Side-chain changes in a nanobody directed at a TonB C-terminal domain

An arginine on a β-strand near the end of the target chain marked the site examined here, which also took in neighbouring strands, loops and helices. The target was a TonB C-terminal domain-containing protein from Halorhodospira, possibly a single domain of it, and the binder was a 117-residue nanobody. All structures and binding outcomes were predicted by computation, and none was measured in an assay.

Target sequence: MDQEREAQRQQQLDDERQRLQQERQQAEEQQRLEGLQNRYMRAIADSVESSWSRPRGTPEGLEAVIRVSFTRDGTVRRVEVVDGSGDSGFDRSVEQAVHRASPVPFPDSDEAALQQRMSTITFRFAPDRS

Starting nanobody: EVQLVESGGGLVQPGGSLRLSCVGSGRIYFIIAYGWYRQAPGQEPEFLARIITERNINYADSVKGRFTISRDLAKSTVYLQMDYLKPEDTAVYYCNAQFGIIGSEAWGQGTQVTVSS

Structure prediction before any mutation:
Amino acid sequence: MDQEREAQRQQQLDDERQRLQQERQQAEEQQRLEGLQNRYMRAIADSVESSWSRPRGTPEGLEAVIRVSFTRDGTVRRVEVVDGSGDSGFDRSVEQAVHRASPVPFPDSDEAALQQRMSTITFRFAPDRS
Amino acid sequence: EVQLVESGGGLVQPGGSLRLSCVGSGRIYFIIAYGWYRQAPGQEPEFLARIITERNINYADSVKGRFTISRDLAKSTVYLQMDYLKPEDTAVYYCNAQFGIIGSEAWGQGTQVTVSS
């Protein structure tokens, strides 16, 4: 009786320890993936900026919000101006820069969940702000 | 990672004004939209305002005409100007930043606004 109760208590403590360990491991993996995601987002934005050519006569300070979809290897599939700058020449130049940056740095098959998550991204293009 | 810190809350009389600030730190070019929400005790969070650019601002009907969202990108700061405050505006106010991947966002810790005589 007492040995059986102590064994049940020990099993409950072991089960709880395993549950807490699993929760910690899941949190650590999520943080790793968020860090990796942020690095790819930065690399993609930098690649687009590096490929961008400022159109003649375009005012400084323009920005646009663009949505881009990719194949699994980082090849640009589609570019959409979600919120334009108000200047069609600027917006078109940004679309062209995205196509010139293709293929972008992109997660490989070792990070399939991240590839899926980043298959469509939206970012602000504001070349005079950073 | 991005961190958001709200300030500017406090106690104000009905009809008064407050200006909330939300300062972002970290890699701010990941942020595509800023927003303000509030939550009173025992209630669900309420959307108030969102800014993507000065050309794309949305307000909840409950605050339209009284609240104004704005931003200063050079300071990595978003503001909520609150005018004609009412007792029902009493809540904790939260700043939110949405990133360019679905379900990816950051929240501030909140600032208390109390509207009382």

Residues were numbered sequentially along each chain, not by an antibody scheme. Every change was made in the binder, and each candidate was compared with the parent sequence, meaning the best design up to that point.

(1) The first candidate combined Tyr29Phe in CDR1 with Ile101Lys and Gly103Asp in CDR3. Tyr29 had rested on target Ala45, Ile101 had packed against target Gln37, Met41, Arg117 and Ile121, and Gly103 had grazed target Arg117. With these changes, the predicted association deteriorated sharply, and no reliable pose emerged. Placing a charged lysine against a partly hydrophobic patch was a plausible cause, although it was not tested alone.

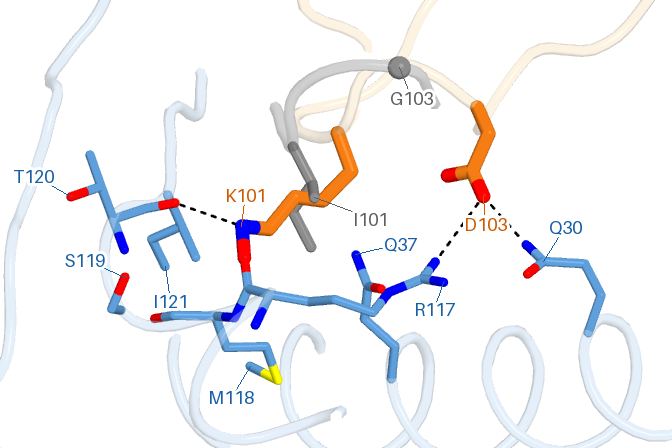
Ile101Lys and Gly103Asp near target Gln37, Arg117 and Ile121, with old side chains in gray, new ones in orange and target residues in blue. Dashes in these pictures mark polar contacts in a single prediction; only those that persist from model to model count as bonds in the text.

(2) Arg27Phe and Ile31Thr in CDR1 were paired with Gly100Tyr in CDR3. Arg27 had lain against the like-charged target Arg42, Ile31 had brushed target Arg124, and Gly100 had formed a backbone-to-backbone hydrogen bond with target Thr122. In predicted binding, this was a large step backward from the parent sequence. The complex could not be modelled with confidence, perhaps because a ring at position 100 obstructed the close approach of the two backbones.

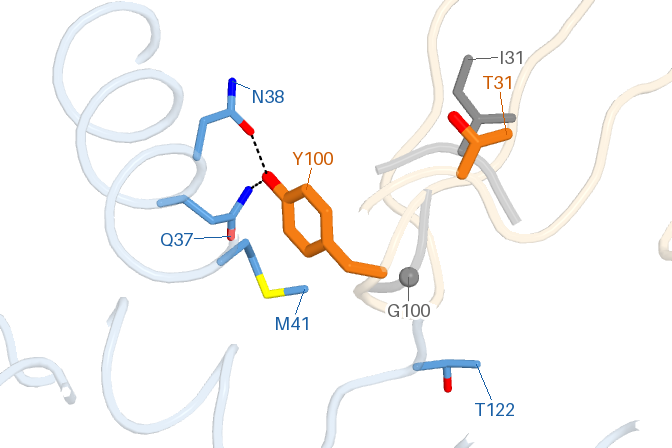
Gly100Tyr and Ile31Thr, with target Asn38, Met41 and Thr122.

(3) Arg27Lys kept the positive charge beside target Arg42, while Ile101Val shortened the side chain lying on target Gln37, Met41, Arg117 and Ile121. The computed affinity roughly equalled that of the parent sequence, which was retained. Lys27 made no stable contact, and Val101 kept all the contacts except target Ile121. A smaller branched hydrophobe apparently sufficed.

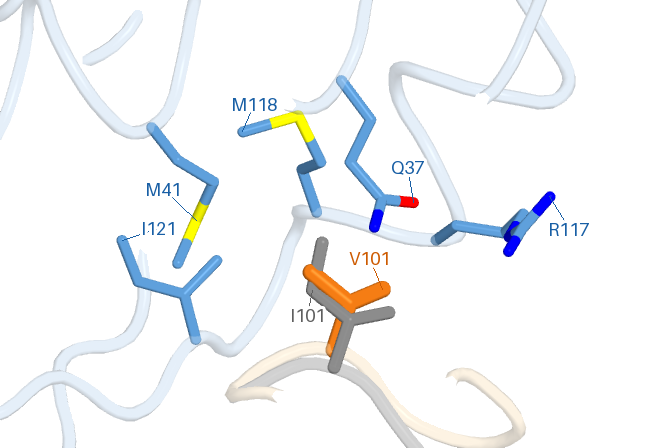
Ile101Val beside target Gln37, Met41, Arg117 and Ile121.

(4) This candidate carried Arg27Trp, Gly100Trp and Ser104Trp. Arg27 had leaned on target Arg42, Gly100 had bonded to the backbone of target Thr122, and Ser104 in CDR3 had skimmed target Gln37 and Arg117. Relative to the parent sequence, the changes greatly weakened the predicted association. No dependable pose was found. Crowding at position 100 was again possible, but any of the three bulky indoles could have contributed.

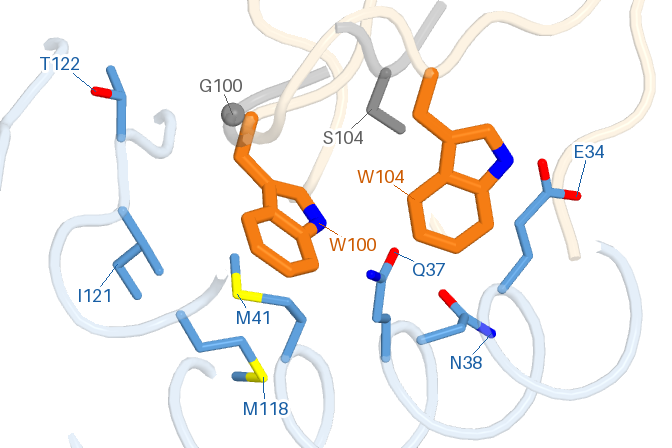
Gly100Trp and Ser104Trp, with target Gln37, Met41 and Thr122.

(5) Ile101Gln alone altered the CDR3 residue packed against target Gln37, Met41, Arg117 and Ile121. Under this change, the predicted affinity fell steeply, and the binder had no well-defined placement. Since valine had been tolerated, the patch appeared to need a nonpolar partner, whereas an amide would shed water there without obvious compensation.

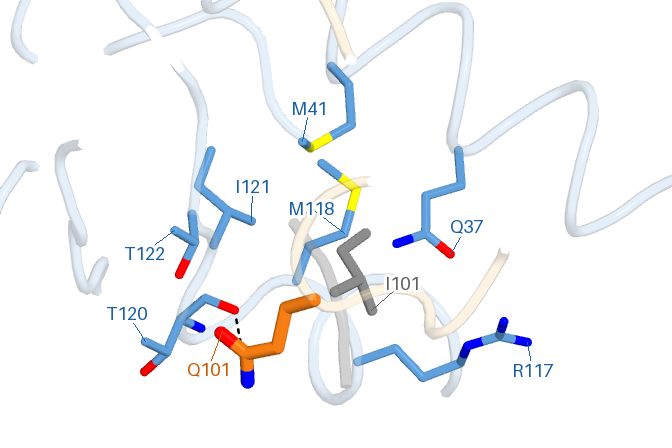
Ile101Gln beside target Gln37, Met41 and Ile121.

(6) Tyr29Phe alone removed the hydroxyl from the CDR1 ring resting on target Ala45. With this change, the predicted association improved, and the candidate became the parent sequence. Phe29 packed on target Arg42 as well as Ala45, and binder Arg27 no longer lay close to the charge of Arg42. The less polar ring may have sat more comfortably on the helix. The loss in candidate 1 therefore probably arose in CDR3.

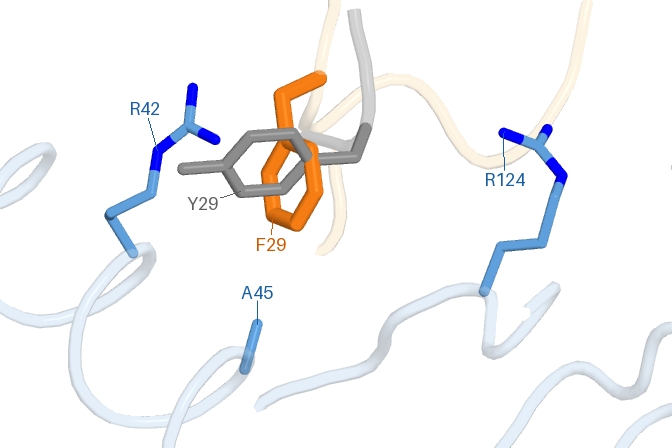
Tyr29Phe with target Arg42, Ala45 and Arg124.

(7) Glu54Ala in CDR2 was combined with Ile102Gly in CDR3. Glu54 had sat near the like-charged target Glu63, while Ile102 had no persistent contact. In predicted binding, the pair was an improvement over the parent sequence, and both changes were carried forward. Ala54 formed a backbone hydrogen bond to target Glu63, and Gly102 stayed clear of the target. Relief of repulsion between carboxylates was the likeliest explanation, though an effect of glycine on loop shape could not be excluded.

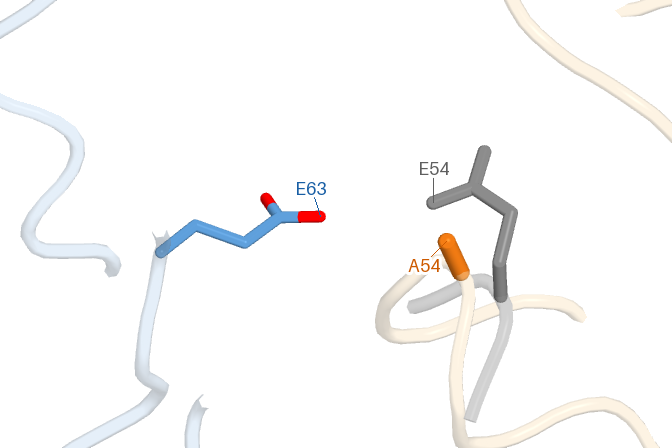
Glu54Ala beside target Glu63.

(8) Phe29Gln and Ile32Leu both lay in CDR1. Phe29 had packed on target Arg42, and Ile32 had covered target Thr122 and Phe123 while its backbone hydrogen-bonded to target Arg124. The predicted affinity trailed that of the parent sequence by a wide margin, with no trustworthy pose. Loss of the aromatic ring, altered branching against the strand, or both could have been responsible.

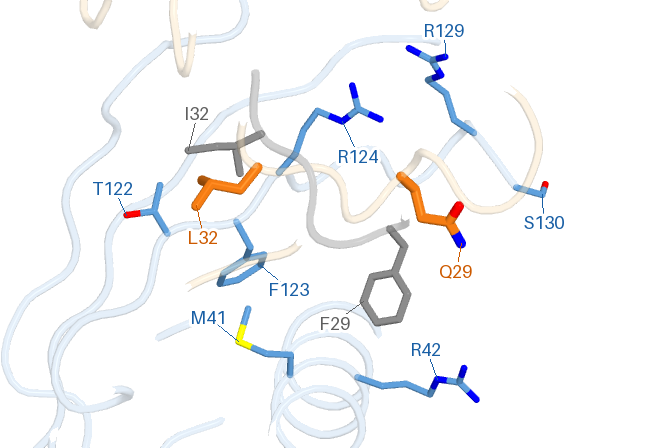
Ile32Leu and Phe29Gln, with target Arg42, Thr122, Phe123 and Arg124.

(9) Phe30Met in CDR1 accompanied Ala54Glu and Gly102Thr. Phe30 had packed on target Asn38 and Met41, the Ala54 backbone had bonded to target Glu63, and Gly102 had no regular partner. Relative to the parent sequence, these changes weakened the modelled association. Met30 packed only on Asn38, Thr102 made no steady contact, and Glu54 again faced the charge of Glu63. Binder Ile32 and Ile52 lost their backbone bonds to target Arg124, and binder Arg55 left target Gly86. Renewed repulsion may have displaced CDR2.

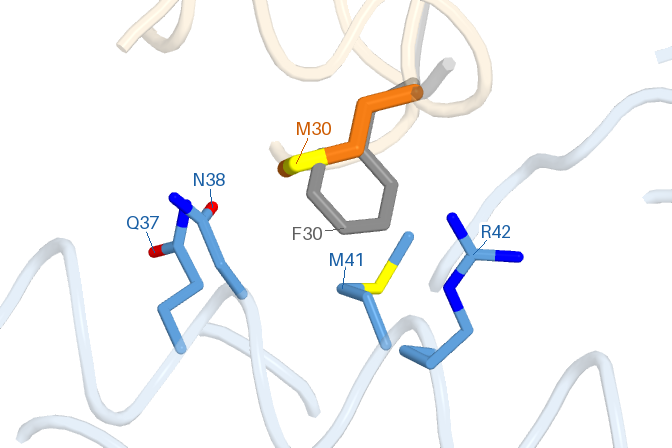
Phe30Met with target Asn38, Met41 and Arg42.

(10) Phe30Met was next made alone, replacing the ring on target Asn38 and Met41. Under this change, the predicted affinity stayed about level, and the parent sequence was kept. Met30 held both contacts, binder Phe29 reached target Met41, and binder Ile31 gained a backbone bond to target Arg124. The ring thus seemed dispensable, which pointed to position 54 or 102 as the source of the loss in candidate 9.

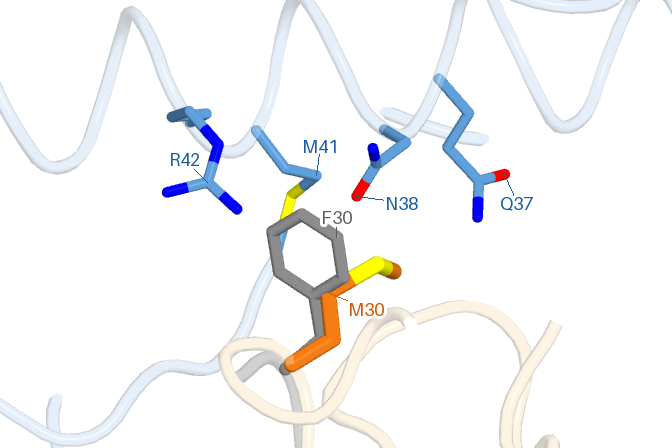
Phe30Met beside target Gln37, Asn38 and Met41.

(11) This candidate comprised Phe29Tyr, Ile32Asp and Gly100Glu. Phe29 had lain on target Arg42, Ile32 had met target Thr122, Phe123 and Arg124, and Gly100 had paired with the Thr122 backbone. With these changes, the computed association deteriorated severely, leaving no credible pose. Tyr29 had been compatible with the starting complex, so suspicion fell mainly on the two carboxylates, which would be costly to bury against the strand.

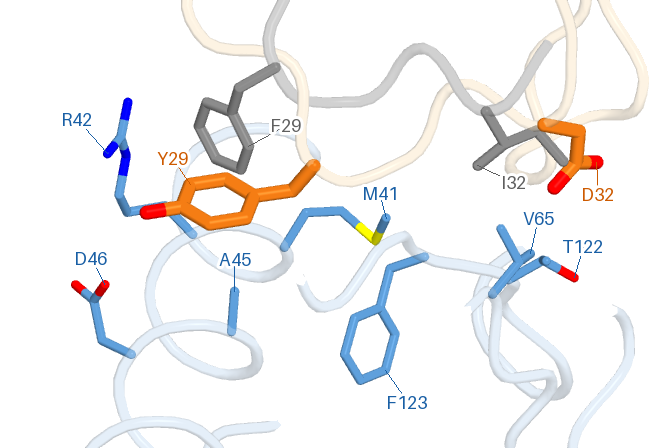
Phe29Tyr and Ile32Asp, laid onto the parent pose, with target Arg42, Ala45, Thr122 and Phe123.

(12) Thr53Trp in CDR2 was paired with Ser104Leu. Thr53 had packed on target Glu63 and Asp83 and hydrogen-bonded to the latter, whereas Ser104 had no lasting contact. In predicted binding, this was a major step backward from the parent sequence. The binder's position became uncertain, plausibly because tryptophan was too large for the space and lacked the threonine hydroxyl.

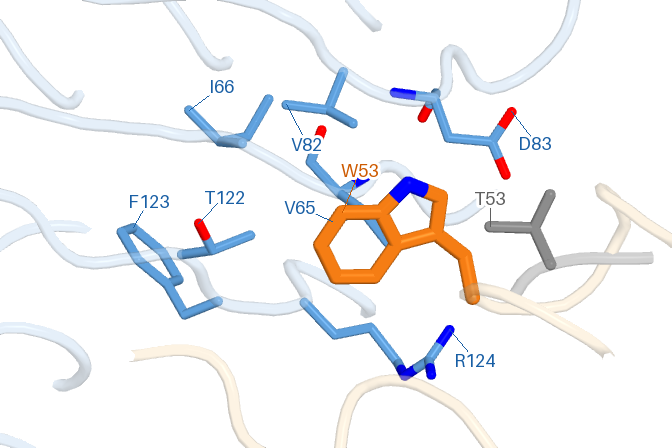
Thr53Trp, laid onto the parent pose, with target Val65, Asp83 and Arg124.

(13) Ile28Thr and Ile31Tyr in CDR1 were combined with Ile101Val. Ile28 had no stable contact, Ile31 had only brushed target Arg124, and Ile101 had packed on target Gln37, Arg117 and Met118. The predicted affinity exceeded that of the parent sequence, and all three changes were adopted. Thr28 lightly touched target Arg124 and Arg129, the Tyr31 backbone bonded to Arg124, and Val101 lay on target Gln37, Met41, Arg117 and Ile121. Binder Arg27 gained salt bridges to target Asp46 and Glu49 but neared the like-charged Arg129, while binder Phe29 and Phe30 lost their packing on target Arg42 and Asn38, respectively. CDR1 seemed to have resettled, though no single change could be credited.

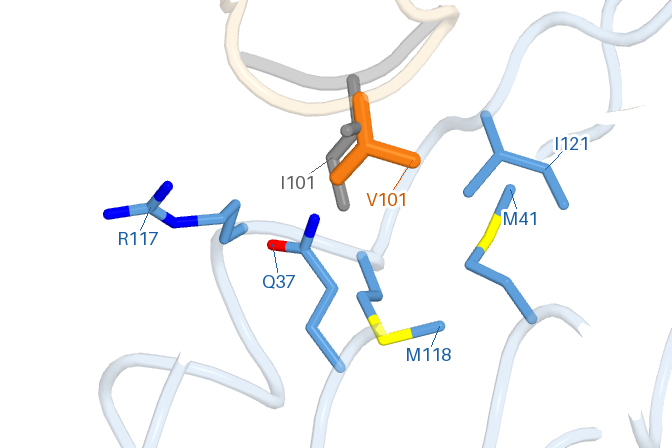
Ile101Val with target Gln37, Met41, Arg117 and Ile121.

(14) Phe30Gln, Ile32Glu and Gly100Asn were introduced together. Phe30 had packed on target Met41 and Arg42, Ile32 had contacted target Val65, Thr122, Phe123 and Arg124, and Gly100 had bonded to the Thr122 backbone. Relative to the parent sequence, the set drastically weakened the predicted association, and no convincing pose remained. Polar groups probably suited the nonpolar contacts poorly, and position 100 may again have lacked room.

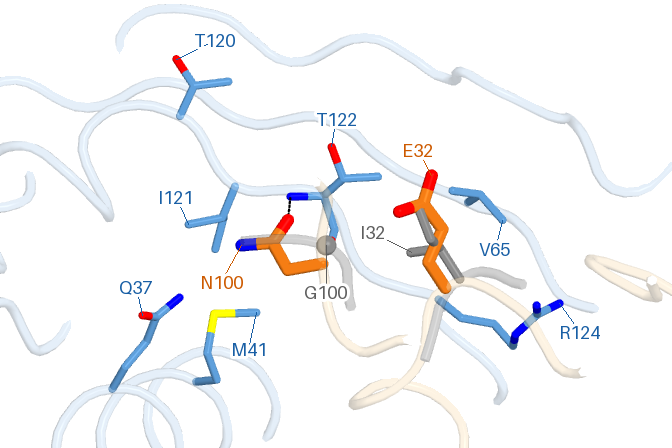
Ile32Glu and Gly100Asn, with target Val65, Thr122 and Arg124.

(15) Phe30Met and Tyr34Trp in CDR1 were joined by Phe99Leu in CDR3. Phe30 had rested on target Met41 and Arg42, Tyr34 had grazed target Arg124, and Phe99 had no consistent contact. Under these changes, the predicted affinity moved upward, giving a new parent sequence. Trp34 packed on Arg124, Met30 only skimmed target Asn38, and Leu99 remained off the target. Binder Phe29 regained target Arg42, while binder Arg27 lost its salt bridges and moved away from target Arg129. A broad indole suits an arginine side chain and may explain the gain, but this change was not isolated.

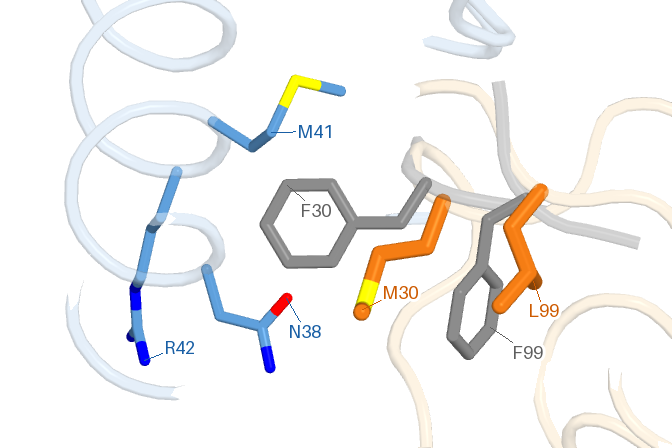
Phe30Met and Phe99Leu, with target Asn38, Met41 and Arg42.

(16) Tyr31Arg was paired with Ile52Thr in CDR2. Both original residues had made backbone hydrogen bonds to target Arg124, and Ile52 had also packed on target Asp83. With these changes, the predicted association deteriorated greatly, and no secure pose was obtained. Added positive charge near Arg124 or reduced packing at position 52 may have disturbed those bonds.

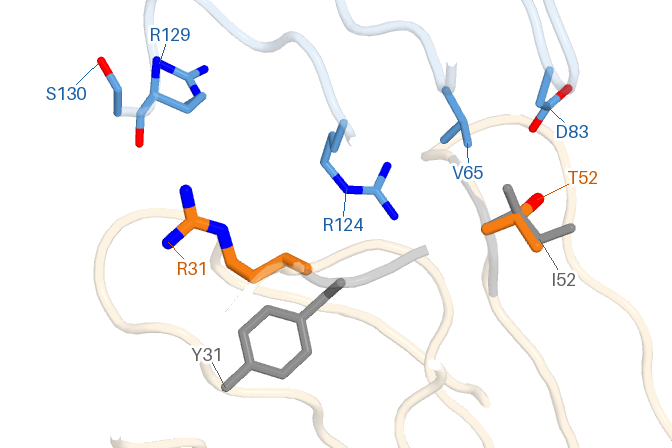
Ile52Thr and Tyr31Arg, laid onto the parent pose, with target Asp83, Arg124 and Arg129.

(17) Ile32Leu was combined with Arg55Leu and Asn56Ser in CDR2. Ile32 had packed on target Val65 and Thr122 and bonded to Arg124, Arg55 had lain on target Gly86, and Asn56 had both packed on and hydrogen-bonded to target Asp83. In predicted binding, the candidate fell far behind the parent sequence. Leu32 and Ser56 kept the hydrogen bonds but no longer packed on Val65 and Asp83, respectively, and Leu55 only grazed target Ser85 and Gly86. Binder Val101 gained target Ile121, which apparently did not offset the looser fit elsewhere.

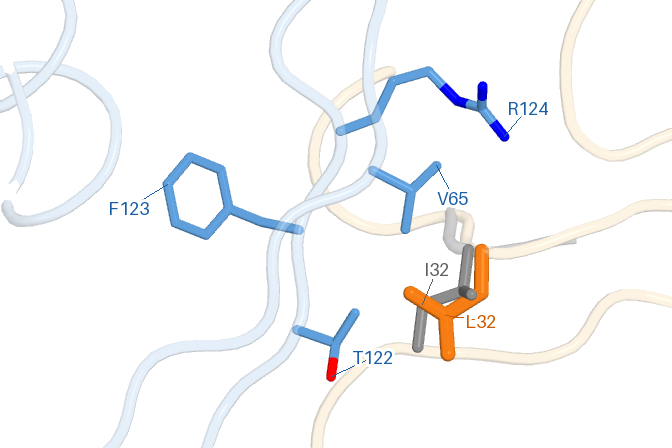
Ile32Leu with target Val65, Thr122, Phe123 and Arg124.

Candidate 15 was the best design overall, with a confidently modelled interface and predicted binding far above that of the starting nanobody. It carried Ile28Thr, Tyr29Phe, Phe30Met, Ile31Tyr, Tyr34Trp, Glu54Ala, Phe99Leu, Ile101Val and Ile102Gly.

Final nanobody: EVQLVESGGGLVQPGGSLRLSCVGSGRTFMYIAWGWYRQAPGQEPEFLARIITARNINYADSVKGRFTISRDLAKSTVYLQMDYLKPEDTAVYYCNAQLGVGGSEAWGQGTQVTVSS

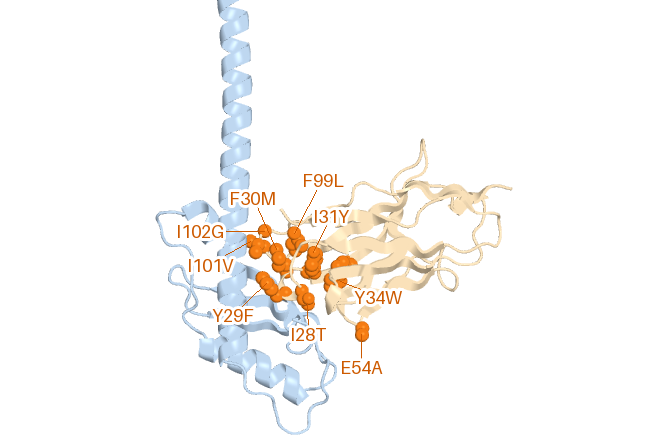
The final complex, with the target in pale blue, the binder in pale orange and side chains differing from the start as orange spheres.

Taken together, the predictions favored a binder that surrounded target Arg124, with backbone hydrogen bonds from binder positions 29, 31, 32 and 52 and packing from Thr28 and Trp34. Changes tested alone supported phenylalanine over tyrosine at position 29, against the target helix bearing Met41, Arg42 and Ala45, and a nonpolar residue at 101, against target Gln37, Met41 and Arg117. Isoleucine or valine served at 101, and phenylalanine or methionine at 30.

On the less direct evidence of combined changes, the predictions also favored isoleucine at 32 against target Val65 and Thr122, glycine at 100 for backbone pairing with Thr122, and a small uncharged residue at 54 beside target Glu63. They supported keeping binder Ile52, Thr53 and Asn56 around target Asp83. The features to avoid were polar or charged side chains at 32 and 101, any side chain at 100, bulk at 53, an acid at 54 and, possibly, added positive charge near target Arg124.